# Shaping a minibinder against a VOC domain-containing protein

The target is a VOC domain-containing protein from Pseudomonadota, possibly one domain of a longer chain. The starting design is an 85-residue minibinder that meets it with several strands and a helix.

Target sequence: MSAPARAFAPTRLQNVYLVAEQPAALHAFYSEALGLSLKFADGERWYQYGVGGGNVSLACREEAAPATSGAVMVFEVADFDGAAERIAAAGGQVLGLRDMGPHGAVLSLRDPEGHVVQLFRRSPPADAKARS

Starting binder sequence: EDLTVTAEALDDDQARFRFQIGDRRFDALAVRDDDDVYFRLYESNKSFRYPMFLNFPSERFPGFNLAELQEPVKDMVEYFIERNV

A model of the two together, with the target as the first chain:
């Protein structure tokens, strides 16, 4: 085999979100001025839009990954095995893991230029064994 | 203390679940979107804490309805409470 598979290789762009300091006002800009179609909102904590089969969202500060002035890309992955070591070796920095076991997990990181990125593992398929 | 749950359909693709154990209250918003069922879970009577934007593949829930969601949501909330106290 030319390269081993890695559990944390992205399989889907799950979302791209901005951290909103004034979520309702920013929602008005994207929905009313730019015309994005809202899929759903959860108060002023989260607004999610559908764009060409993809997801673009706004997150309040309290819900978002640690502060950045830019967008946060969220990549879906199968798991995080080896990710922390590989990210660190490549000049990135793991910021934290929010682990809900069989219900999913999010790993937050900074790339070598300081952009915040998240890897998201969703609940495993029905035939997968539960993880402890 | 027993976890109590109430559920309310918001529309064909969204439902809200409210949970209480003792004096702690939790909200979950369930949203169906094509091949996913998303969950947003947080503690509603304290400062907002990021619990998770969670999702399940739709094959785990072949239909979207309150009866089929109740046990998985209860299990998720109990797991969250254990991990995030």
């Amino acid at each position: 085999m030319s390269a081993p598979a890695r559990a944390f290789a992205p399989t889907r762009l799950q979302n791209v979100y901005l951290v909103a300091e004034q979520p309702a006002a920013l929602h008005a800009f994207y929905s009313e001025a730019l015309g994005l179609s809202l899929k759903f909102a959860d108060g002023e904590r989260w607004y999610q839009y559908g764009v060409g089969g993809g997801n673009v969202s706004l997150a309040c500060r309290e819900e978002a990954a640690p502060a950045t002035s830019g967008a946060v890309m969220v990549f879906e992955v199968a798991d995080f095995d080896g990710a922390a070591e590989r990210i660190a070796a490549a000049g990135g920095q793991v910021l934290g893991l929010r682990d809900m076991g069989p219900h999913g997990a999010v790993l937050s990181l900074r790339d070598p230029e300081g952009h915040v990125v998240q890897l998201f593992r969703r609940s495993p398929p029905a035939d997968a064994k539960a993880r402890s | 203390e027993d976890l109590t749950v109430t559920a309310e359909a918001l529309d064909d693709d969204q439902a809200r679940f409210r949970f209480q154990i003792g004096d702690r209250r939790f909200d979950a918003l369930a949203v169906r979107d094509d091949d996913d069922v998303y969950f947003r879970l947080y503690e509603s009577n304290k400062s907002f804490r990021y619990p998770m934007f969670l999702n399940f593949p739709s094959e785990r829930f072949p239909g979207f309805n309150l009866a089929e969601l109740q046990e998985p949501v209860k299990d998720m909330v109990e797991y969250f409470i254990e991990r995030n106290v």

On one side, binder L29, V31 and F53 gather around target F40, while binder R16, R40 and Y42 address target D42. On the other, binder strand 5 and the helix cover the target stretch from M100 to H103. Binder D33 forms a salt bridge with target K39, and binder D36 with target R12 and R122.

All structures and binding changes here are computed predictions, not experimental observations. Each variant carries several replacements in the binder and is compared with the working design, the best one so far.

## D33→S, L41→W and Y42→L

With D33→S, L41→W and Y42→L, the predicted effect is strongly negative. Serine cannot keep binder D33's salt bridge to target K39, and leucine cannot make binder Y42's hydrogen bonds to target D42 and R45. Tryptophan adds bulk where L41 only grazes target M100. The variant has no reliable placement, so these explanations are inferences. The starting design remains the working design.

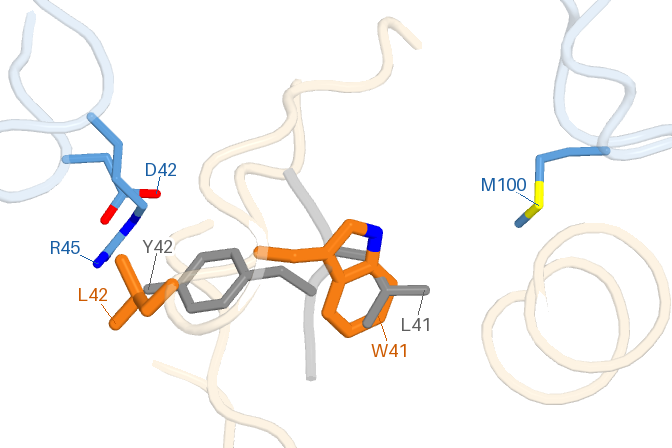
Y42→L and L41→W near target D42, R45 and M100, overlaid on the earlier pose, with old side chains gray, new ones orange and target residues blue. The close-ups each come from a single predicted structure, whose polar contacts are dashed; the text follows the consensus of the predictions, so the two can differ.

## L29→V and Y42→L

Pairing L29→V with Y42→L also has a large negative predicted effect. Binder L29 rests against target F40 and D42, which the shorter valine may not reach, and position 42 again loses its hydroxyl. No dependable pose emerges to separate these possible costs.

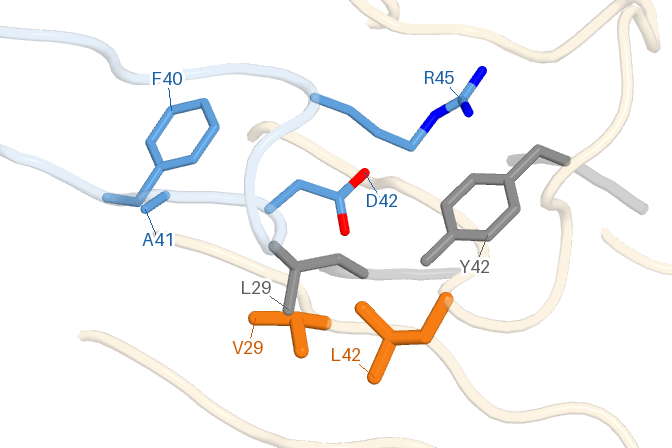
L29→V and Y42→L beside target F40, D42 and R45.

## L54→Q and N55→Y

The predicted effect of L54→Q with N55→Y is negative. Binder L54 lies against target M100, H103 and G104, where a polar amide may suit less well. Binder N55 fits against target F120 and R122, and tyrosine may crowd them. The variant's placement is too uncertain to confirm either idea.

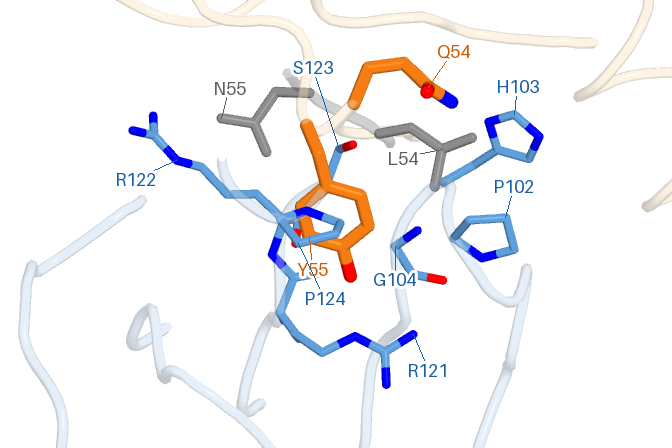
N55→Y and L54→Q, overlaid on the earlier pose near target H103, G104, R122 and S123.

## F53→M, F56→Y and Y79→W

Together, F53→M, F56→Y and Y79→W have a positive predicted effect. Binder position 53 trades contact with target F40 for contact with W46. The hydroxyl of binder Y56 allows a new hydrogen bond to target H103, and binder W79 covers target M100 through H103 as tyrosine did, with a broader ring.

Binder L29 loses target F40, and binder R60 loses its hydrogen bond to target S123. No single replacement can take the credit, and all three enter the working design.

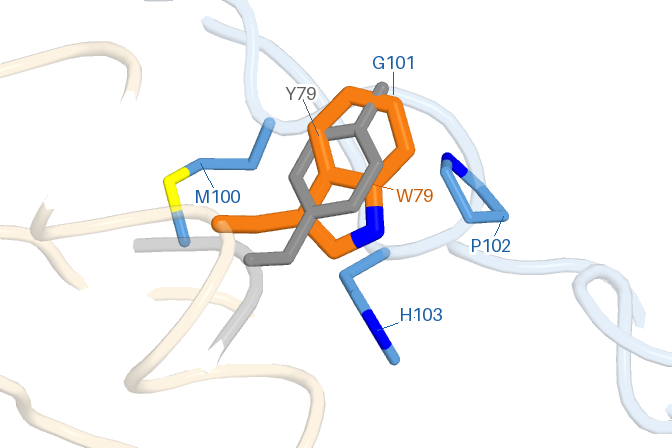
Y79→W against target M100, G101, P102 and H103.

## Y38→M and L54→R

For Y38→M with L54→R, the predicted effect is sharply negative. In the working design, binder Y38 touches target F40 and hydrogen-bonds to target Q48 and N55, bonds that methionine is poorly equipped to make. Arginine brings a charge to the leucine's place beside target M100. Both are plausible costs, though no trustworthy pose is available.

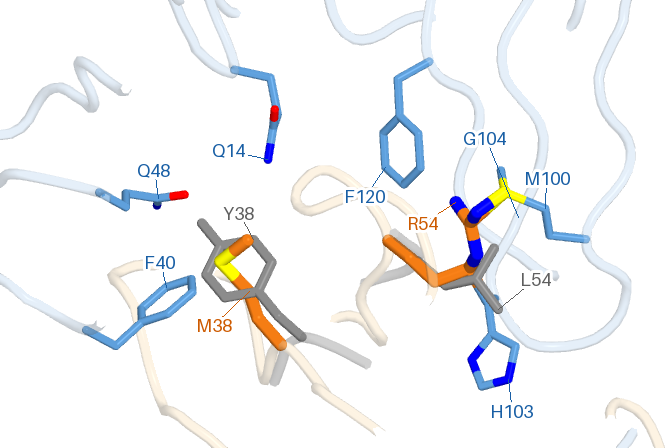
L54→R and Y38→M among target F40, Q48, M100 and H103.

## R60→W, R83→K and N84→Y

The combination R60→W, R83→K and N84→Y comes out negative in the prediction. Binder R60 has no lasting contact to lose, but R83 hydrogen-bonds to the backbone of target D99, and N84 to target R98. The new side chains may disturb these bonds, although the variant's position on the target is unresolved.

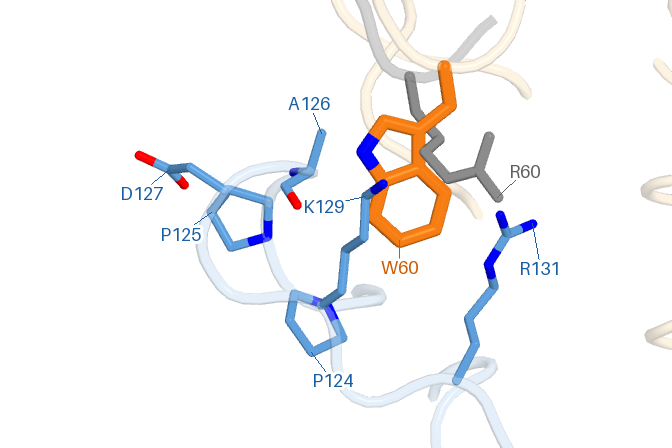
R60→W near target P124, P125, D127 and K129.

## D36→V, Y42→F and M53→L

A large negative effect is predicted for D36→V, Y42→F and M53→L. Valine removes the charge that pairs binder D36 with target R12 and R122. Phenylalanine lacks the hydroxyl that binder Y42 offers target R45, and leucine puts a branched side chain where M53 meets target W46. Without a settled pose, the lost polar contacts are only a likely explanation.

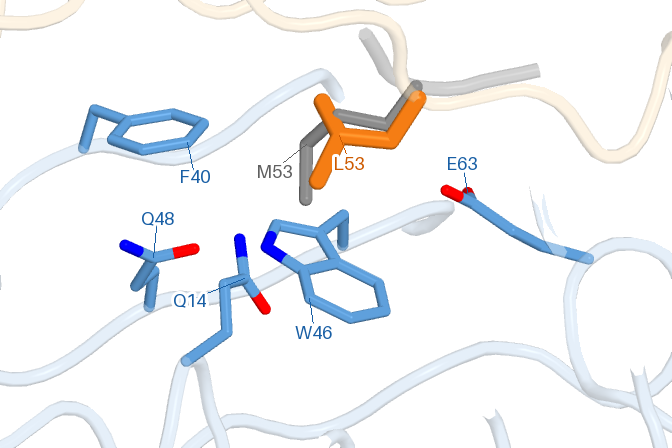
M53→L, overlaid on the earlier pose near target F40, W46 and Q48.

## R49→S and R60→Q

R49→S and R60→Q give a positive predicted effect. Neither binder arginine holds a persistent target contact. The small, polar S49 hydrogen-bonds to target E62, with a backbone bond as well, while Q60 just brushes target P124.

Binder P51 also reaches target E62, binder Y42 settles against target D42, and binder N55 gains a hydrogen bond to target R122. The loop may simply sit better, but neither replacement is tested alone. Both join the working design.

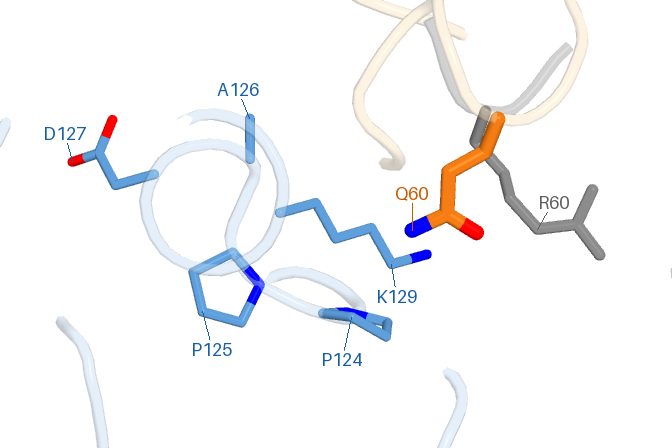
R60→Q near target P124, P125, A126 and K129.

## Y42→V, S44→K and R83→Q

When Y42→V, S44→K and R83→Q are combined, the predicted effect is strongly negative. Binder V42 still touches target R45 but loses both the hydrogen bond and the packing with D42. Binder Q83 gives up the bond to target D99, and position 44 stays uninvolved. Binder P51 and M52 also lose contacts with target R98, suggesting a wider loosening.

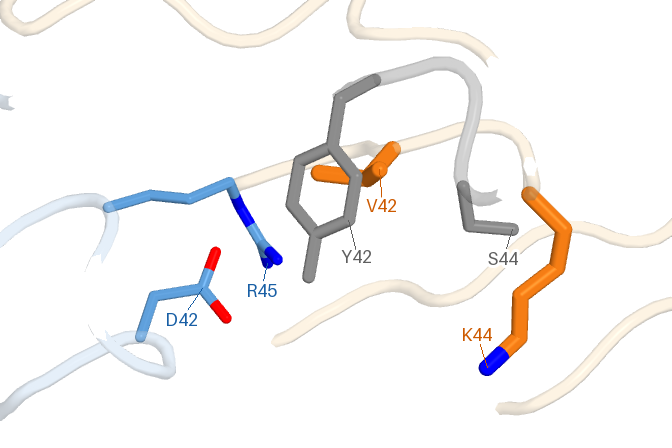
Y42→V and S44→K with target D42 and R45.

## N55→V and P57→D

N55→V with P57→D has a large negative predicted effect. Binder V55 keeps its packing against target F120 and R122 and its backbone bond to S123, but cannot hydrogen-bond to R122 as asparagine does. Binder D57 replaces proline's packing against that arginine with a salt bridge. A new charge pair does not guarantee a gain, perhaps because proline's shape and rigidity matter more here.

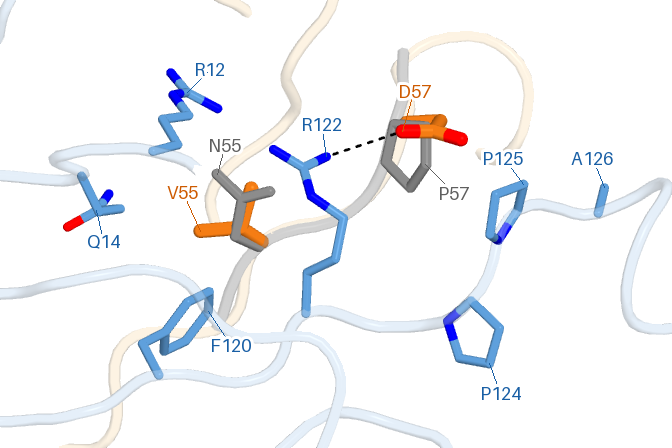
N55→V and P57→D near target R12, Q14, F120 and R122.

## Y42→H and S49→V

The prediction for Y42→H with S49→V is negative. Binder H42 hydrogen-bonds to target R45 but loses D42. Binder V49 exchanges serine's bonds to target E62 for packing against R45 and E63 and a backbone bond to R98. Binder F48 and P51 also leave target E62, and the rearranged contacts apparently do not compensate.

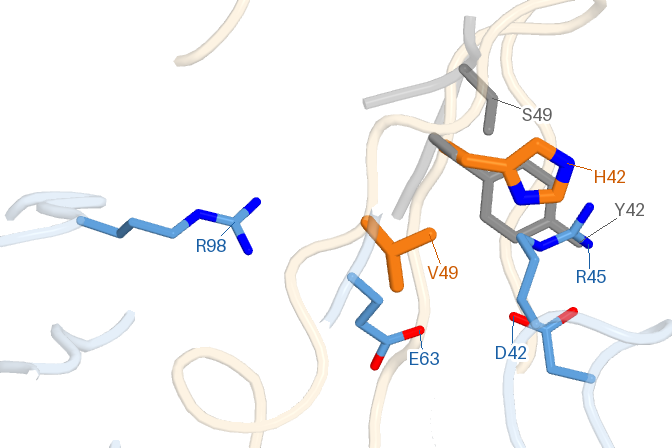
S49→V and Y42→H near target D42, R45, E63 and R98, with the old binder overlaid on the new pose.

## N55→Y, Y56→V and Q60→A

With N55→Y, Y56→V and Q60→A, the predicted effect is heavily negative. Tyrosine may not fit binder N55's place beside target F120 and R122. Valine cannot reproduce binder Y56's hydrogen bonds to target H103 and S123, whereas Q60 has little contact to lose. The variant cannot be placed with confidence, so this reading is tentative.

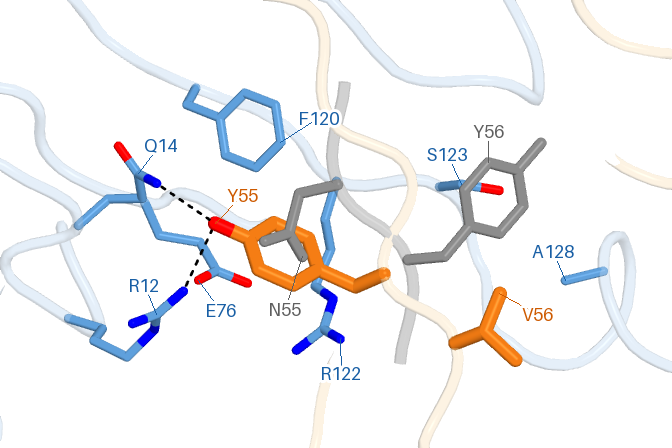
N55→Y and Y56→V near target Q14, F120, R122 and S123.

## Y38→W and M76→A

For Y38→W and M76→A, the predicted effect is positive. At this stage binder Y38 rests only on target F40, and the larger tryptophan spans Q14, F40 and Q48. Binder A76 keeps contact with target H103 and adds a backbone hydrogen bond, perhaps because a small side chain allows a closer approach.

Binder L54 gains target F120. Binder N55 gains target R12 and Q14, while losing its packing against R122 and backbone bond to S123. The pair shares the credit and passes into the working design.

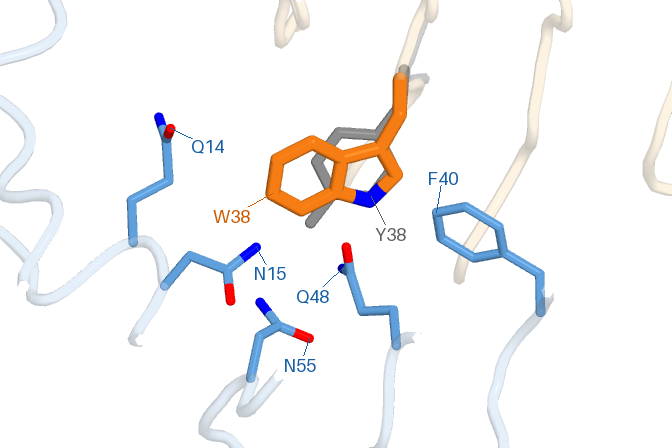
Y38→W beside target Q14, F40 and Q48.

## P57→D and V85→R

P57→D and V85→R produce a large negative predicted effect. Binder D57 only skims target R122, where proline sits snugly, and position 85 has no stable contact before or after. Binder F48, L54 and N55 lose packing against target E62, F120 and Q14, respectively. Suspicion falls on position 57, though an indirect effect of R85 remains possible.

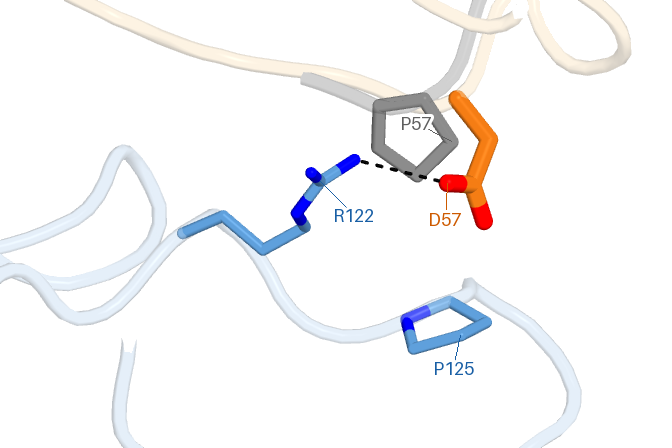
P57→D near target R122 and P125.

## N55→V and P57→D with W38 and A76 present

On the updated working design, N55→V with P57→D again has a strongly negative predicted effect. Binder V55 packs against target F120 and R122 and restores the backbone bond to S123, but loses asparagine's hydrogen bonds to R12 and R122. This time binder D57 hardly reaches target R122. Binder M52 also loses target R98 and V106, suggesting disruption along the strand.

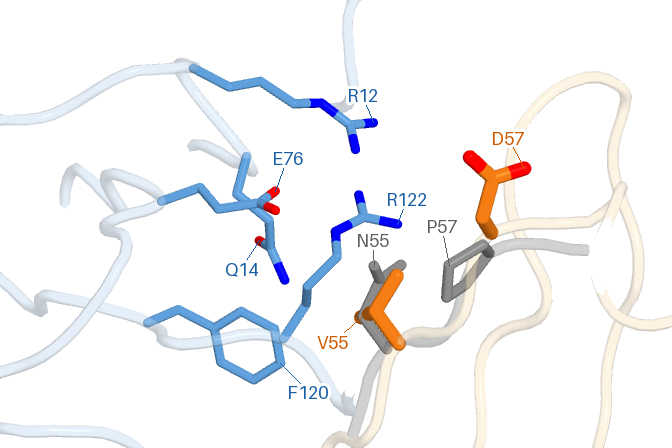
N55→V and P57→D among target R12, Q14, F120 and R122.

## S49→N and F80→V

The predicted effect of S49→N with F80→V is strongly negative. Binder S49 now has only light target contacts, and N49 likewise just skirts the region around target E62. Binder V80 still meets target M100, with a smaller side chain. These local contacts explain little, although binder W38, F48 and P51 lose interactions with target Q48, E62 and R98, respectively.

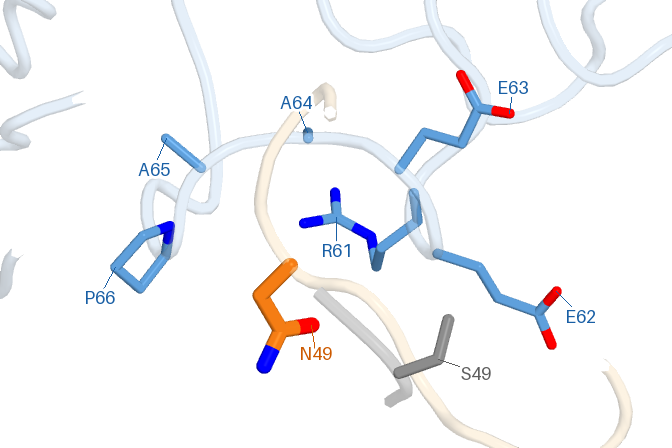
S49→N near target R61, E62, E63 and A64, with the old binder overlaid on the new pose.

## D11→S, P57→D and D75→S

A strongly negative effect is predicted for D11→S, P57→D and D75→S. Binder position 11 makes no lasting contact either way, and D57 again has only a glancing contact with target R122. Binder S75 keeps the hydrogen bond to target H103 but loses aspartate's packing and charge. Binder F48, L54 and N55 shed the same contacts as with P57→D and V85→R, which points tentatively to the shared replacement.

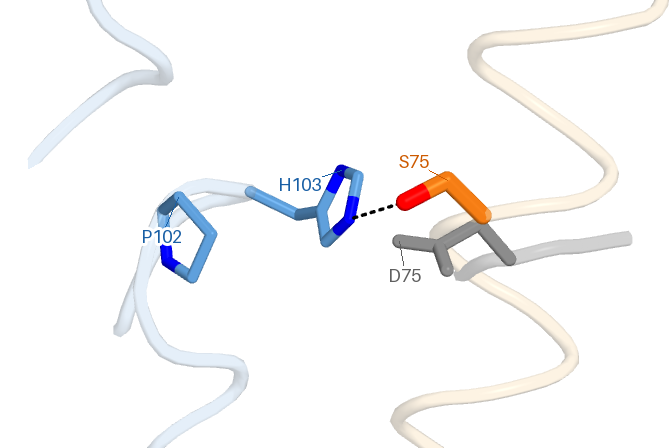
D75→S beside target P102 and H103.

## Q60→M, P72→V and D75→S

Q60→M, P72→V and D75→S together have a large negative predicted effect. Binder M60 gains packing against target P125, and V72, like proline, scarcely meets target H103. Binder S75 again keeps its hydrogen bond to H103 but loses the packing. Farther away, binder Y42 loses target D42 and binder L54 loses target F120, which may outweigh the gains.

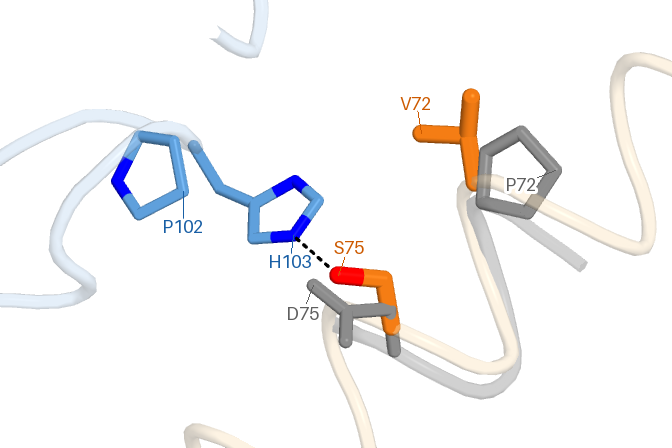
D75→S and P72→V near target P102 and H103.

## The resulting design

The best design overall carries Y38→W, R49→S, F53→M, F56→Y, R60→Q, M76→A and Y79→W. Its predicted advantage over the start is large, and its interface is modelled with confidence.

Final binder sequence: EDLTVTAEALDDDQARFRFQIGDRRFDALAVRDDDDVWFRLYESNKSFSYPMMLNYPSEQFPGFNLAELQEPVKDAVEWFIERNV

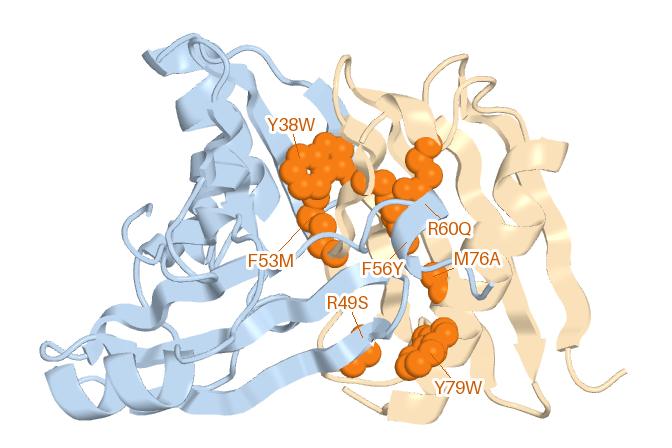
The whole final complex, with the target pale blue, the binder pale orange and side chains that differ from the start as orange spheres.

## What this target wants

Because the replacements come in groups, preferences at single positions are inferences. The predictions favor broad aromatic side chains at binder 38, over target Q14, F40 and Q48, and at binder 79, over target M100 through H103. They favor nonpolar support from binder M52, L54 and F80 around target M100, and from M53 against target W46. Target H103 is best served by binder Y56, D75 and a small residue at 76.

Among polar contacts, the predictions favor binder Y42 and the arginines at 16 and 40 facing target D42, binder D33 facing target K39, and binder D36 and N55 facing target R12 and R122. Serine at binder 49 and glutamine at 60 belong to the best combination, though neither ends with a firm contact.

The predictions argue against replacing binder Y42 or N55, putting polar or charged residues at 54, shortening D75 to serine, or exchanging P57 for aspartate. Every variant containing one of these changes has a negative predicted effect, even when it gains a new contact.